# Side-chain swaps in a nanobody against glucose-1-phosphate thymidylyltransferase

The site on this Verrucomicrobiales glucose-1-phosphate thymidylyltransferase posed a problem of mixed chemistry. Its helices and loops placed nonpolar side chains beside charged ones, so a binder had to cover the former without stranding the latter. All structures and binding effects below came from computation rather than measurement.

Target sequence: MACSRQANPFKSMSLWPLPSSHDELHVAGRHLSEWETALGEFFSPKFPWDLLDINEKIMASITDWPGQDTIQMGEGAEVIVGEGTKILPGVFIEGRIIIGKNCKIGPNCYLRGSTSIGDNCHVGQGVEIKNSILCDGASVGHLSYVGDSYIGPKANFGAGTITSNLRHDGTNHRSTVAGNLVDTGRRKFGAIIGADVHTGINTSLYPGRKLGPGTSTLPGEIVSHDIHES

Starting nanobody: QVQLVESGGGLVQAGGTLKLSCAASGSISSLFNMAWYRQAPGKQRELVASIFSDGIIIYADSVKGRFTISKDNAENTLYLRMNSLKPEDTAVYYCKAVRKRGSTFDEYWGQGTQVTVSS

A model of the two together, with the target as the first chain:
Amino acid sequence: MACSRQANPFKSMSLWPLPSSHDELHVAGRHLSEWETALGEFFSPKFPWDLLDINEKIMASITDWPGQDTIQMGEGAEVIVGEGTKILPGVFIEGRIIIGKNCKIGPNCYLRGSTSIGDNCHVGQGVEIKNSILCDGASVGHLSYVGDSYIGPKANFGAGTITSNLRHDGTNHRSTVAGNLVDTGRRKFGAIIGADVHTGINTSLYPGRKLGPGTSTLPGEIVSHDIHES
Amino acid sequence: QVQLVESGGGLVQAGGTLKLSCAASGSISSLFNMAWYRQAPGKQRELVASIFSDGIIIYADSVKGRFTISKDNAENTLYLRMNSLKPEDTAVYYCKAVRKRGSTFDEYWGQGTQVTVSS
């Protein structure tokens, strides 16, 4: 932290269920503390879902995309792949994708939209990730759809975990913050997943749900409300 | 301790070009990030362009396509080439540098250089 100033917008708002330490949070290929210092007021999330919007904006601003010869890419797709990451056969990419270091990606997975994956992550067979952020150590290993979601450090999705991202009535998602419903301004919003969350196989997440750090779901659970740590 | 000195500002007609320089007192190759900010009269200071040590470059929407940030590690200098200047670009332009030391960050600012774009 710089000695001359103590301006940290995160101190005025809680990003629950995400960790309070911004060194553990990831957006567009970097930890939040790095963005906060480099960009100042340009990087000012107020709510946890704001990180999805910021991810999209930052990724749209990146001009240098080295690419990767081993990944099949749709028209106009762009990718950055970190050192030590293994890309297995059948990975297909659309949109702008950042993958960190030492990940295992594939086989047969689909990454699209503005999606960033941190370090030491696993994205396995039959997984689709769209417009989402996976923090370091997150694992989405089998047969899952993750859309418009923020996945916290070391979270582990049981096989077949599905995020839903659109309300049945088509209206904007609302989210509970300190007991009050807040209009997120988003028509599509999946889940915000705290650190070390473990979902049981075939967990279904209602749109916009937040899961507190260290919590879990049972196999086949339908998550219709936020889950708070006990 | 890094000292930053901006230069290259001045008066220019709309549609013109300027190149700003920011000379650093020490090596910039090890700096985490360098950036240009600007502050117009009566407005808050805003990001213009930012360049990270790994080469990632970010531009504000208002300057994208017109401005180019770059650096020369051998000369320890950050640049901002400004094309197609508009009166709205009139501001004091500041150079910023960030050094990362483990989990902490040190910020350094220059004194600024005036850019005035006449219609």

Numbering is sequential along each chain, not by an antibody scheme. Residues belong to the binder unless assigned to the target. Each step was compared with the working design, the best up to that point.

## Step 1. D54W

Asp54, in CDR2, formed a salt bridge with target Arg30. D54W was notable for severely impairing predicted binding. No reliable pose emerged, plausibly because a bulky, neutral indole could not pair with arginine as the carboxylate had.

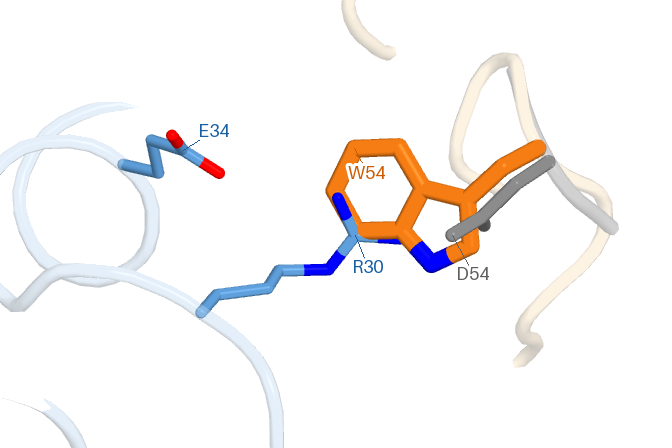
D54W overlaid on the earlier pose near target Arg30 and Glu34, with the old side chain gray, the new one orange and target residues blue. In every panel, a dashed line is a polar contact in that particular model; the discussion ignores those that don't recur across predictions.

## Step 2. T104D

Thr104, in CDR3, had no steady target contact. The sequence containing T104D was predicted to bind more tightly and became the working design. Asp104 made no steady contact either, although Leu47 now met target Leu39 and Glu107 met target Thr37. Any benefit was presumably indirect.

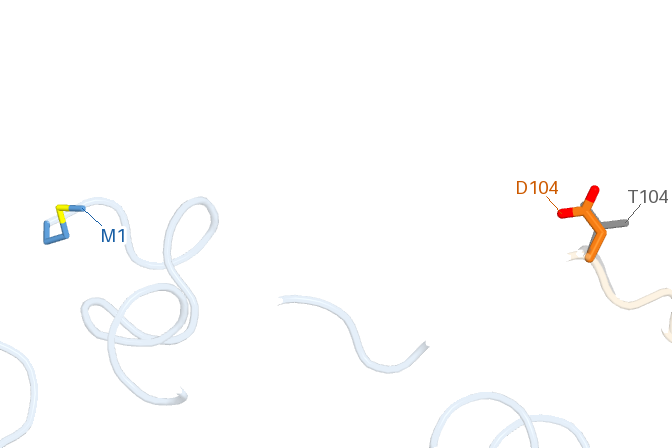
T104D shown with target Met1.

## Step 3. F52G and I58S

In CDR2, Phe52 rested against target Arg30, Trp35 and Ala38, and Ile58 against target Trp35, Leu39, Ser61 and Ile62. Relative to the working design, predicted binding deteriorated sharply. The complex could not be modelled confidently. Both swaps removed hydrophobic surface, and their effects were inseparable.

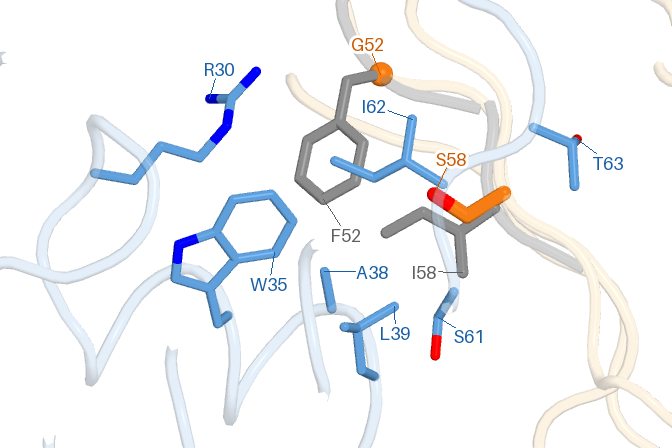
F52G and I58S overlaid on the earlier pose around target Arg30, Trp35, Ala38 and Leu39.

## Step 4. F105N

Phe105, in CDR3, lay against target Glu34 and Thr37. The computed change in binding for F105N was a decrease. Asn105 hydrogen-bonded to target Thr37, but its contact with target Glu34 was gone, as was Glu107's with target Thr37. A polar bond apparently could not replace the ring's broad packing.

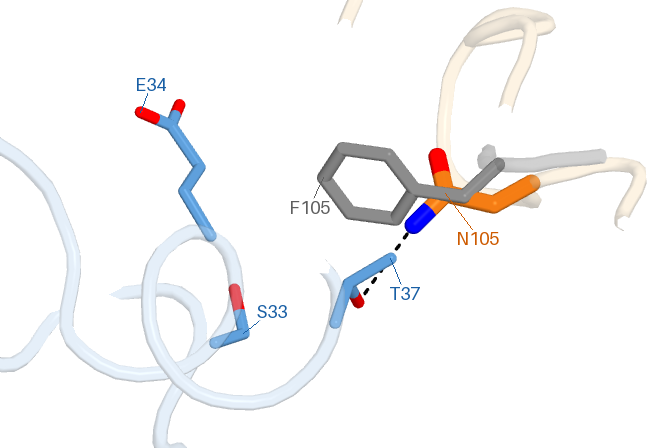
F105N beside target Ser33, Glu34 and Thr37.

## Step 5. F52Y

Phe52 contacted target Arg30, Trp35 and Ala38. F52Y merited attention because it greatly weakened predicted binding. One added hydroxyl left the pose uncertain, suggesting a snug, largely nonpolar niche with no room or partner for it.

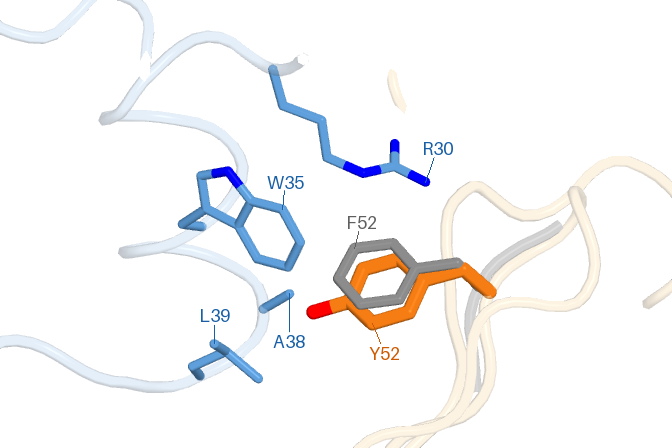
F52Y overlaid on the earlier pose among target Arg30, Trp35, Ala38 and Leu39.

## Step 6. F32K and F52Q

Phe32, in CDR1, touched target Glu34, while Phe52 covered target Arg30, Trp35 and Ala38. The sequence carrying both swaps was predicted to bind far more loosely. It had no dependable pose. Exchanging two rings for flexible polar chains probably sacrificed packing, though neither swap was isolated.

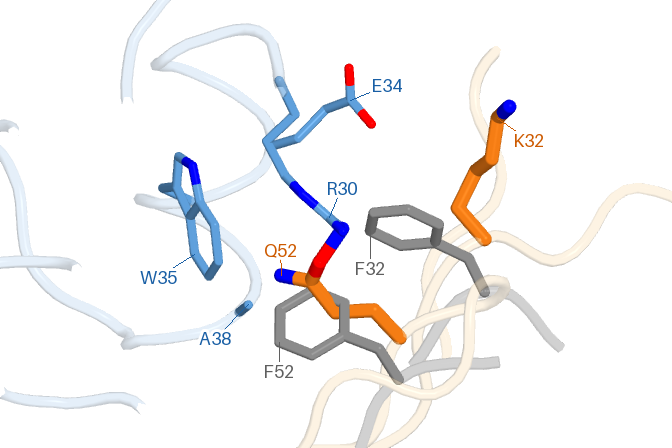
F32K and F52Q with target Arg30, Glu34, Trp35 and Ala38.

## Step 7. F105P

The Phe105 ring spanned target Glu34 and Thr37. Compared with the working design, modelled binding deteriorated greatly. Pro105 reached only target Thr37, and Lys100 lost its salt bridge to target Glu34. Proline may have both reduced coverage and distorted CDR3.

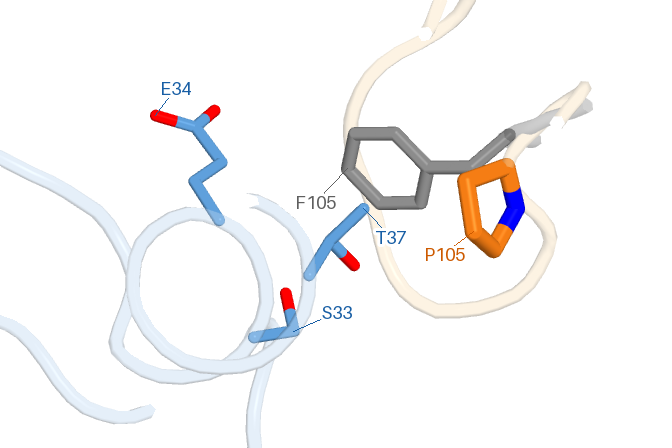
F105P beside target Ser33, Glu34 and Thr37.

## Step 8. I58L

Ile58 touched target Trp35, Leu39, Ser61 and Ile62. For I58L, predicted binding decreased. Leu58 met target Leu39, Ile58 and Ser61, while the Leu47 and Glu107 contacts disappeared. Since the two side chains are isomers, the position of the branch probably mattered.

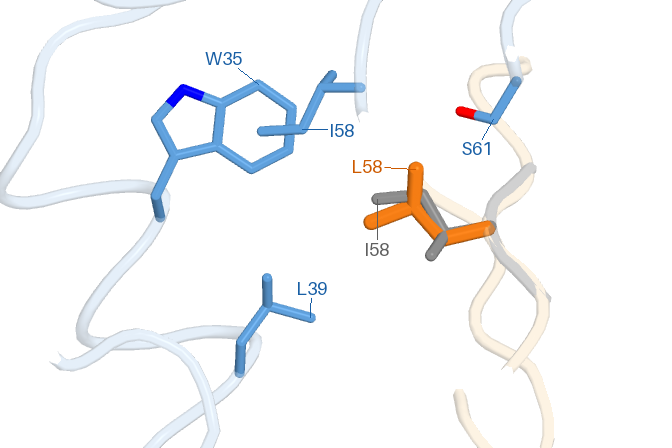
I58L with target Trp35, Leu39, Ile58 and Ser61, the old binder overlaid on the new pose.

## Step 9. N33L

Asn33, in CDR1, lay against target Ala38. N33L deserved a look because it improved predicted binding, and it joined T104D in the working design. Leu33 covered target Thr37 as well as Ala38, and Ser50 gained packing against that alanine. Nonpolar contact with these methyl-bearing residues seemingly outweighed losing Lys96's backbone hydrogen bond and Glu107's contact, both at target Thr37.

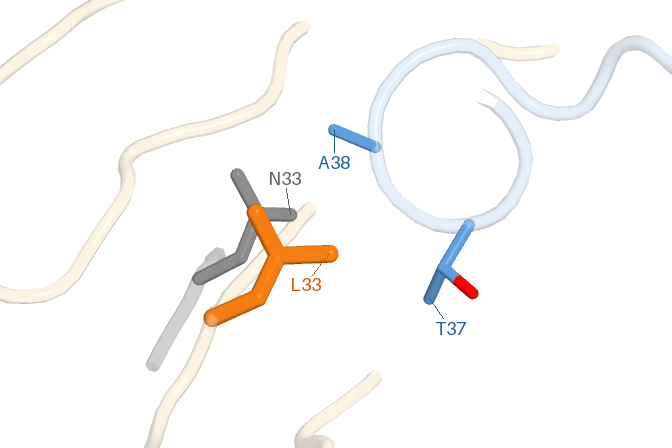
N33L against target Thr37 and Ala38.

## Step 10. F32Y and L33V

Phe32 adjoined target Glu34, and Leu33 covered target Thr37 and Ala38. The doubly swapped sequence was expected to bind much more loosely. No convincing pose was found, so the added hydroxyl, the shortened side chain or both could have been responsible.

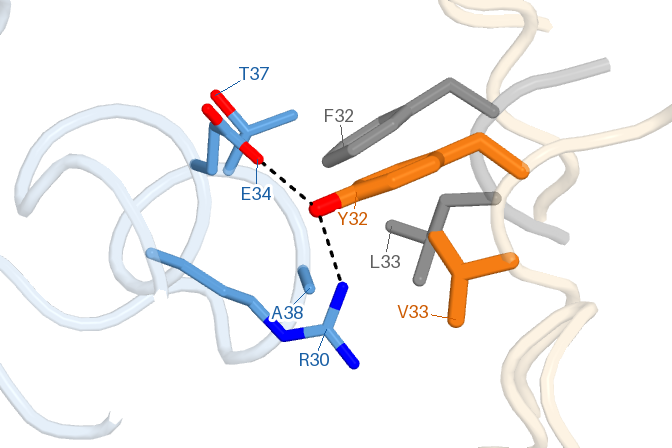
F32Y and L33V with target Arg30, Glu34, Thr37 and Ala38.

## Step 11. S50I

Ser50, in CDR2, touched target Ala38 and hydrogen-bonded to its backbone. Against the working design, predicted binding fell steeply. Ile50 still touched the alanine, but the pose shifted. Tyr37 and Lys96 gained hydrogen bonds to the target backbone, while Leu33, Leu47 and Ile56 lost contact with target Thr37, Leu39 and Ile80, respectively. Losing the hydroxyl, perhaps compounded by crowding, was the likely cause.

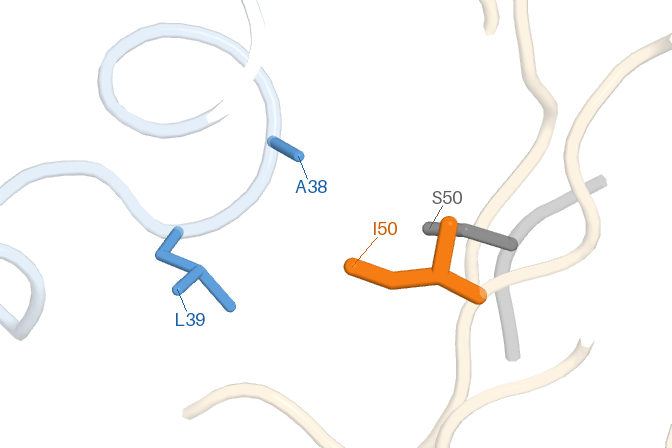
S50I beside target Ala38 and Leu39.

## Step 12. I58V

Ile58 now rested on target Trp35 and Leu39. The computed change in binding for I58V was essentially nil, and the swap was not adopted. Val58 met target Leu39, Ser61 and Ile62. Valine shares isoleucine's branched β-carbon, which may explain why it was tolerated better than leucine.

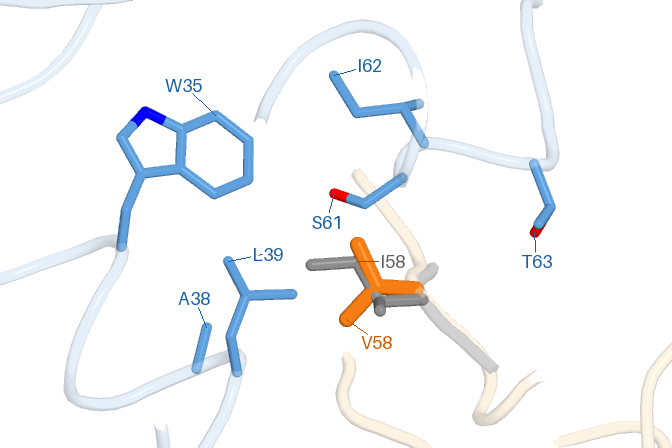
I58V among target Trp35, Leu39, Ser61 and Ile62.

## Step 13. S50G

Ser50 was hydrogen-bonded to the backbone of target Ala38. S50G was of interest because it strongly impaired predicted binding. Gly50 made no steady contact and Ile58 lost target Trp35, although Tyr37 and Lys96 again gained backbone hydrogen bonds. With both larger and smaller replacements faring poorly, the hydroxyl itself appeared important.

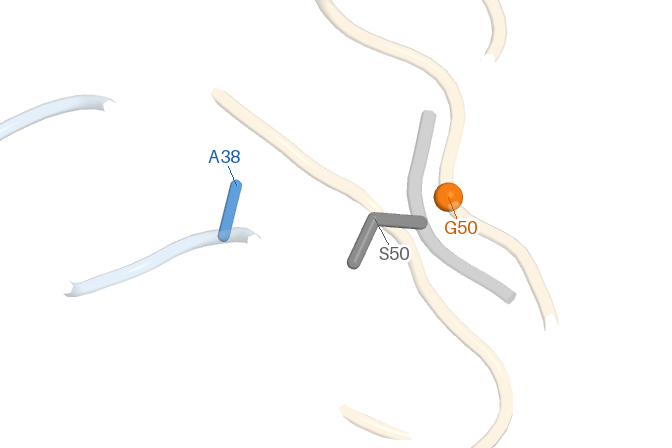
S50G beside target Ala38.

## Step 14. F52E and K96S

Phe52 sat against target Arg30, Trp35 and Ala38, whereas Lys96, in CDR3, only grazed target Thr37. The sequence with both swaps was predicted to bind far less tightly. No trustworthy pose remained. A carboxylate in the ring's niche was the likelier cause, though K96S was not tested alone.

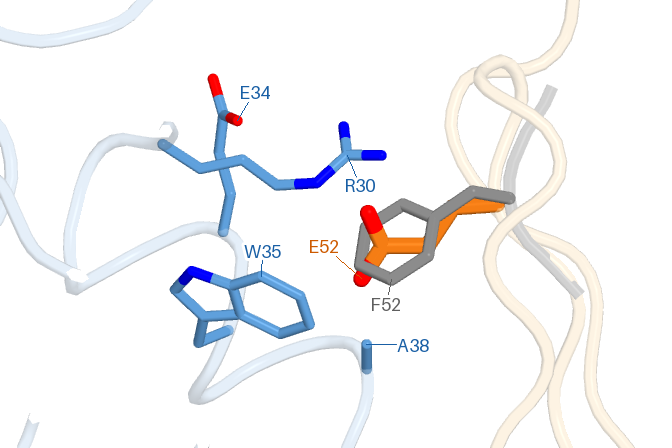
F52E overlaid on the earlier pose near target Arg30, Glu34, Trp35 and Ala38.

## Step 15. L33V and F105Y

Leu33 contacted target Thr37 and Ala38, and Phe105 contacted target Ser33, Glu34 and Thr37. Relative to the working design, predicted binding deteriorated. Tyr105 kept the ring's contacts and hydrogen-bonded to target Ser33, and Lys96 regained its backbone bond. However, Val33 no longer reached target Thr37, and Ser50 lost its packing on target Ala38. This hinted that valine was too short, without clearing tyrosine.

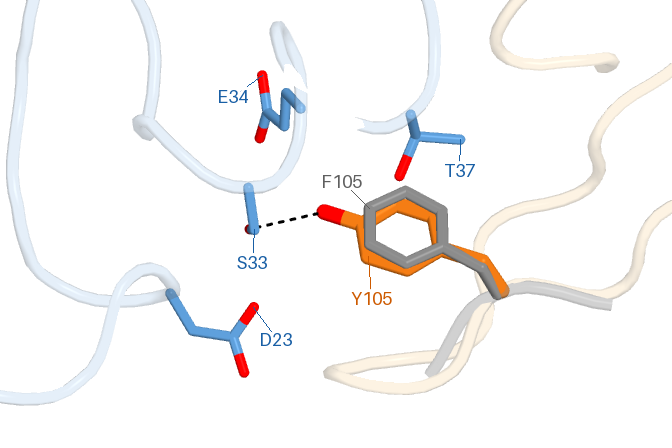
F105Y with target Asp23, Ser33, Glu34 and Thr37.

## Step 16. F52N and I58P

Phe52 and Ile58 both touched target Trp35, the former also reaching target Arg30 and Ala38 and the latter target Leu39. The computed change in binding was a large decrease. The binder could not be placed reliably. Losing the ring, constraining the backbone with proline, or both could explain this.

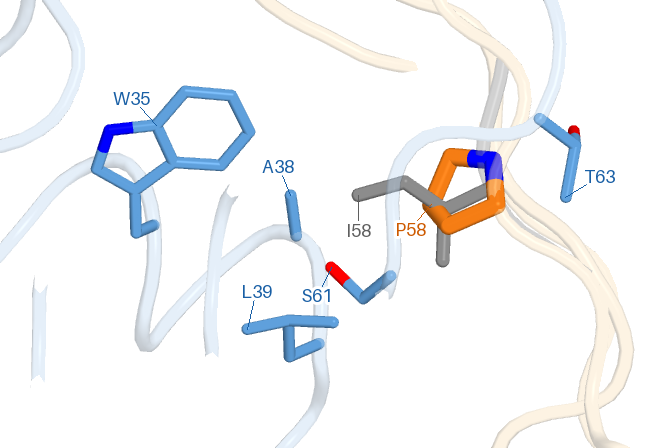
I58P overlaid on the earlier pose near target Trp35, Ala38, Leu39 and Ser61.

## Step 17. I57S and I58V

Ile57 shared a backbone-to-backbone hydrogen bond with target Thr63, and Ile58 touched target Trp35 and Leu39. The pair warranted a look because it improved predicted binding, and both swaps were kept. Ser57 instead hydrogen-bonded to target Asp64, and Val58 met target Ala38, Leu39, Ser61 and Ile62. Ile56 gained contact with target Pro66, and Lys64 with target Ser61. Because I58V alone had been neutral, the gain probably came from serine suiting the acidic loop, possibly helped by valine.

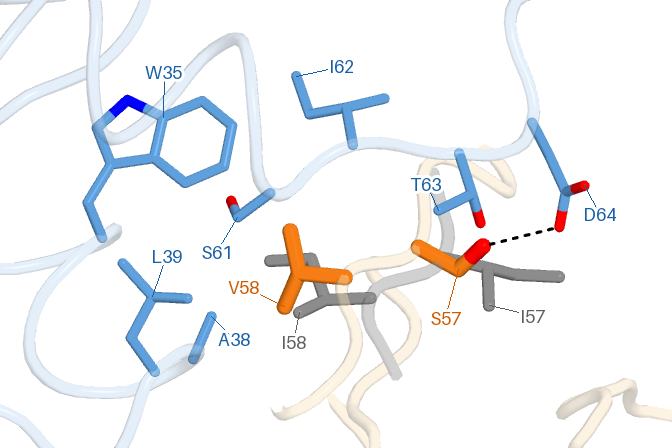
I57S and I58V with target Leu39, Ser61, Ile62, Thr63 and Asp64.

## What the target wants from a binder

The best design carried N33L, I57S, I58V and T104D. It was predicted to bind far better than the starting nanobody, with moderate confidence in the modelled interface.

Final nanobody: QVQLVESGGGLVQAGGTLKLSCAASGSISSLFLMAWYRQAPGKQRELVASIFSDGISVYADSVKGRFTISKDNAENTLYLRMNSLKPEDTAVYYCKAVRKRGSDFDEYWGQGTQVTVSS

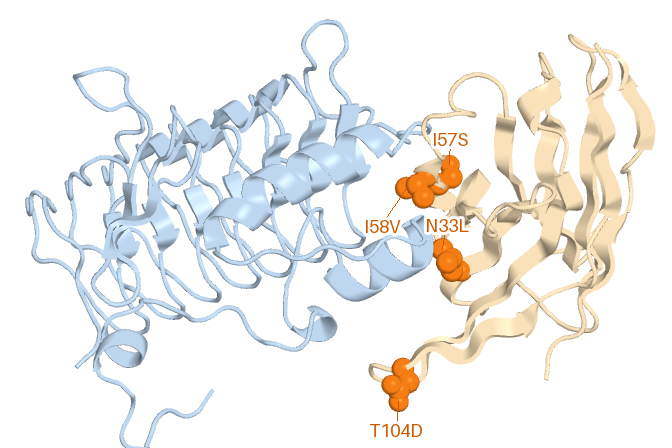
The final complex, with the target pale blue, the binder pale orange and side chains differing from the start as orange spheres.

The predictions favored nonpolar cover for the target helix spanning Ser33 to Leu39: phenylalanine at binder positions 52 and 105, leucine at 33, and valine or isoleucine at 58. Phe32 was replaced only in paired swaps, so its role remained less certain.

Around this core, they favored matched polar groups: Ser50 at the backbone of target Ala38, Asp54 at target Arg30, and probably Ser57 at target Asp64. Lys100, never varied, paired with target Asp23 and Glu34. Asp104 was favored without a steady contact to explain it.

The predictions argued against every replacement tried for Phe52, even tyrosine, and against removing the Ser50 hydroxyl, putting tryptophan at 54 or leucine at 58, or trading the ring at 105 for asparagine or proline.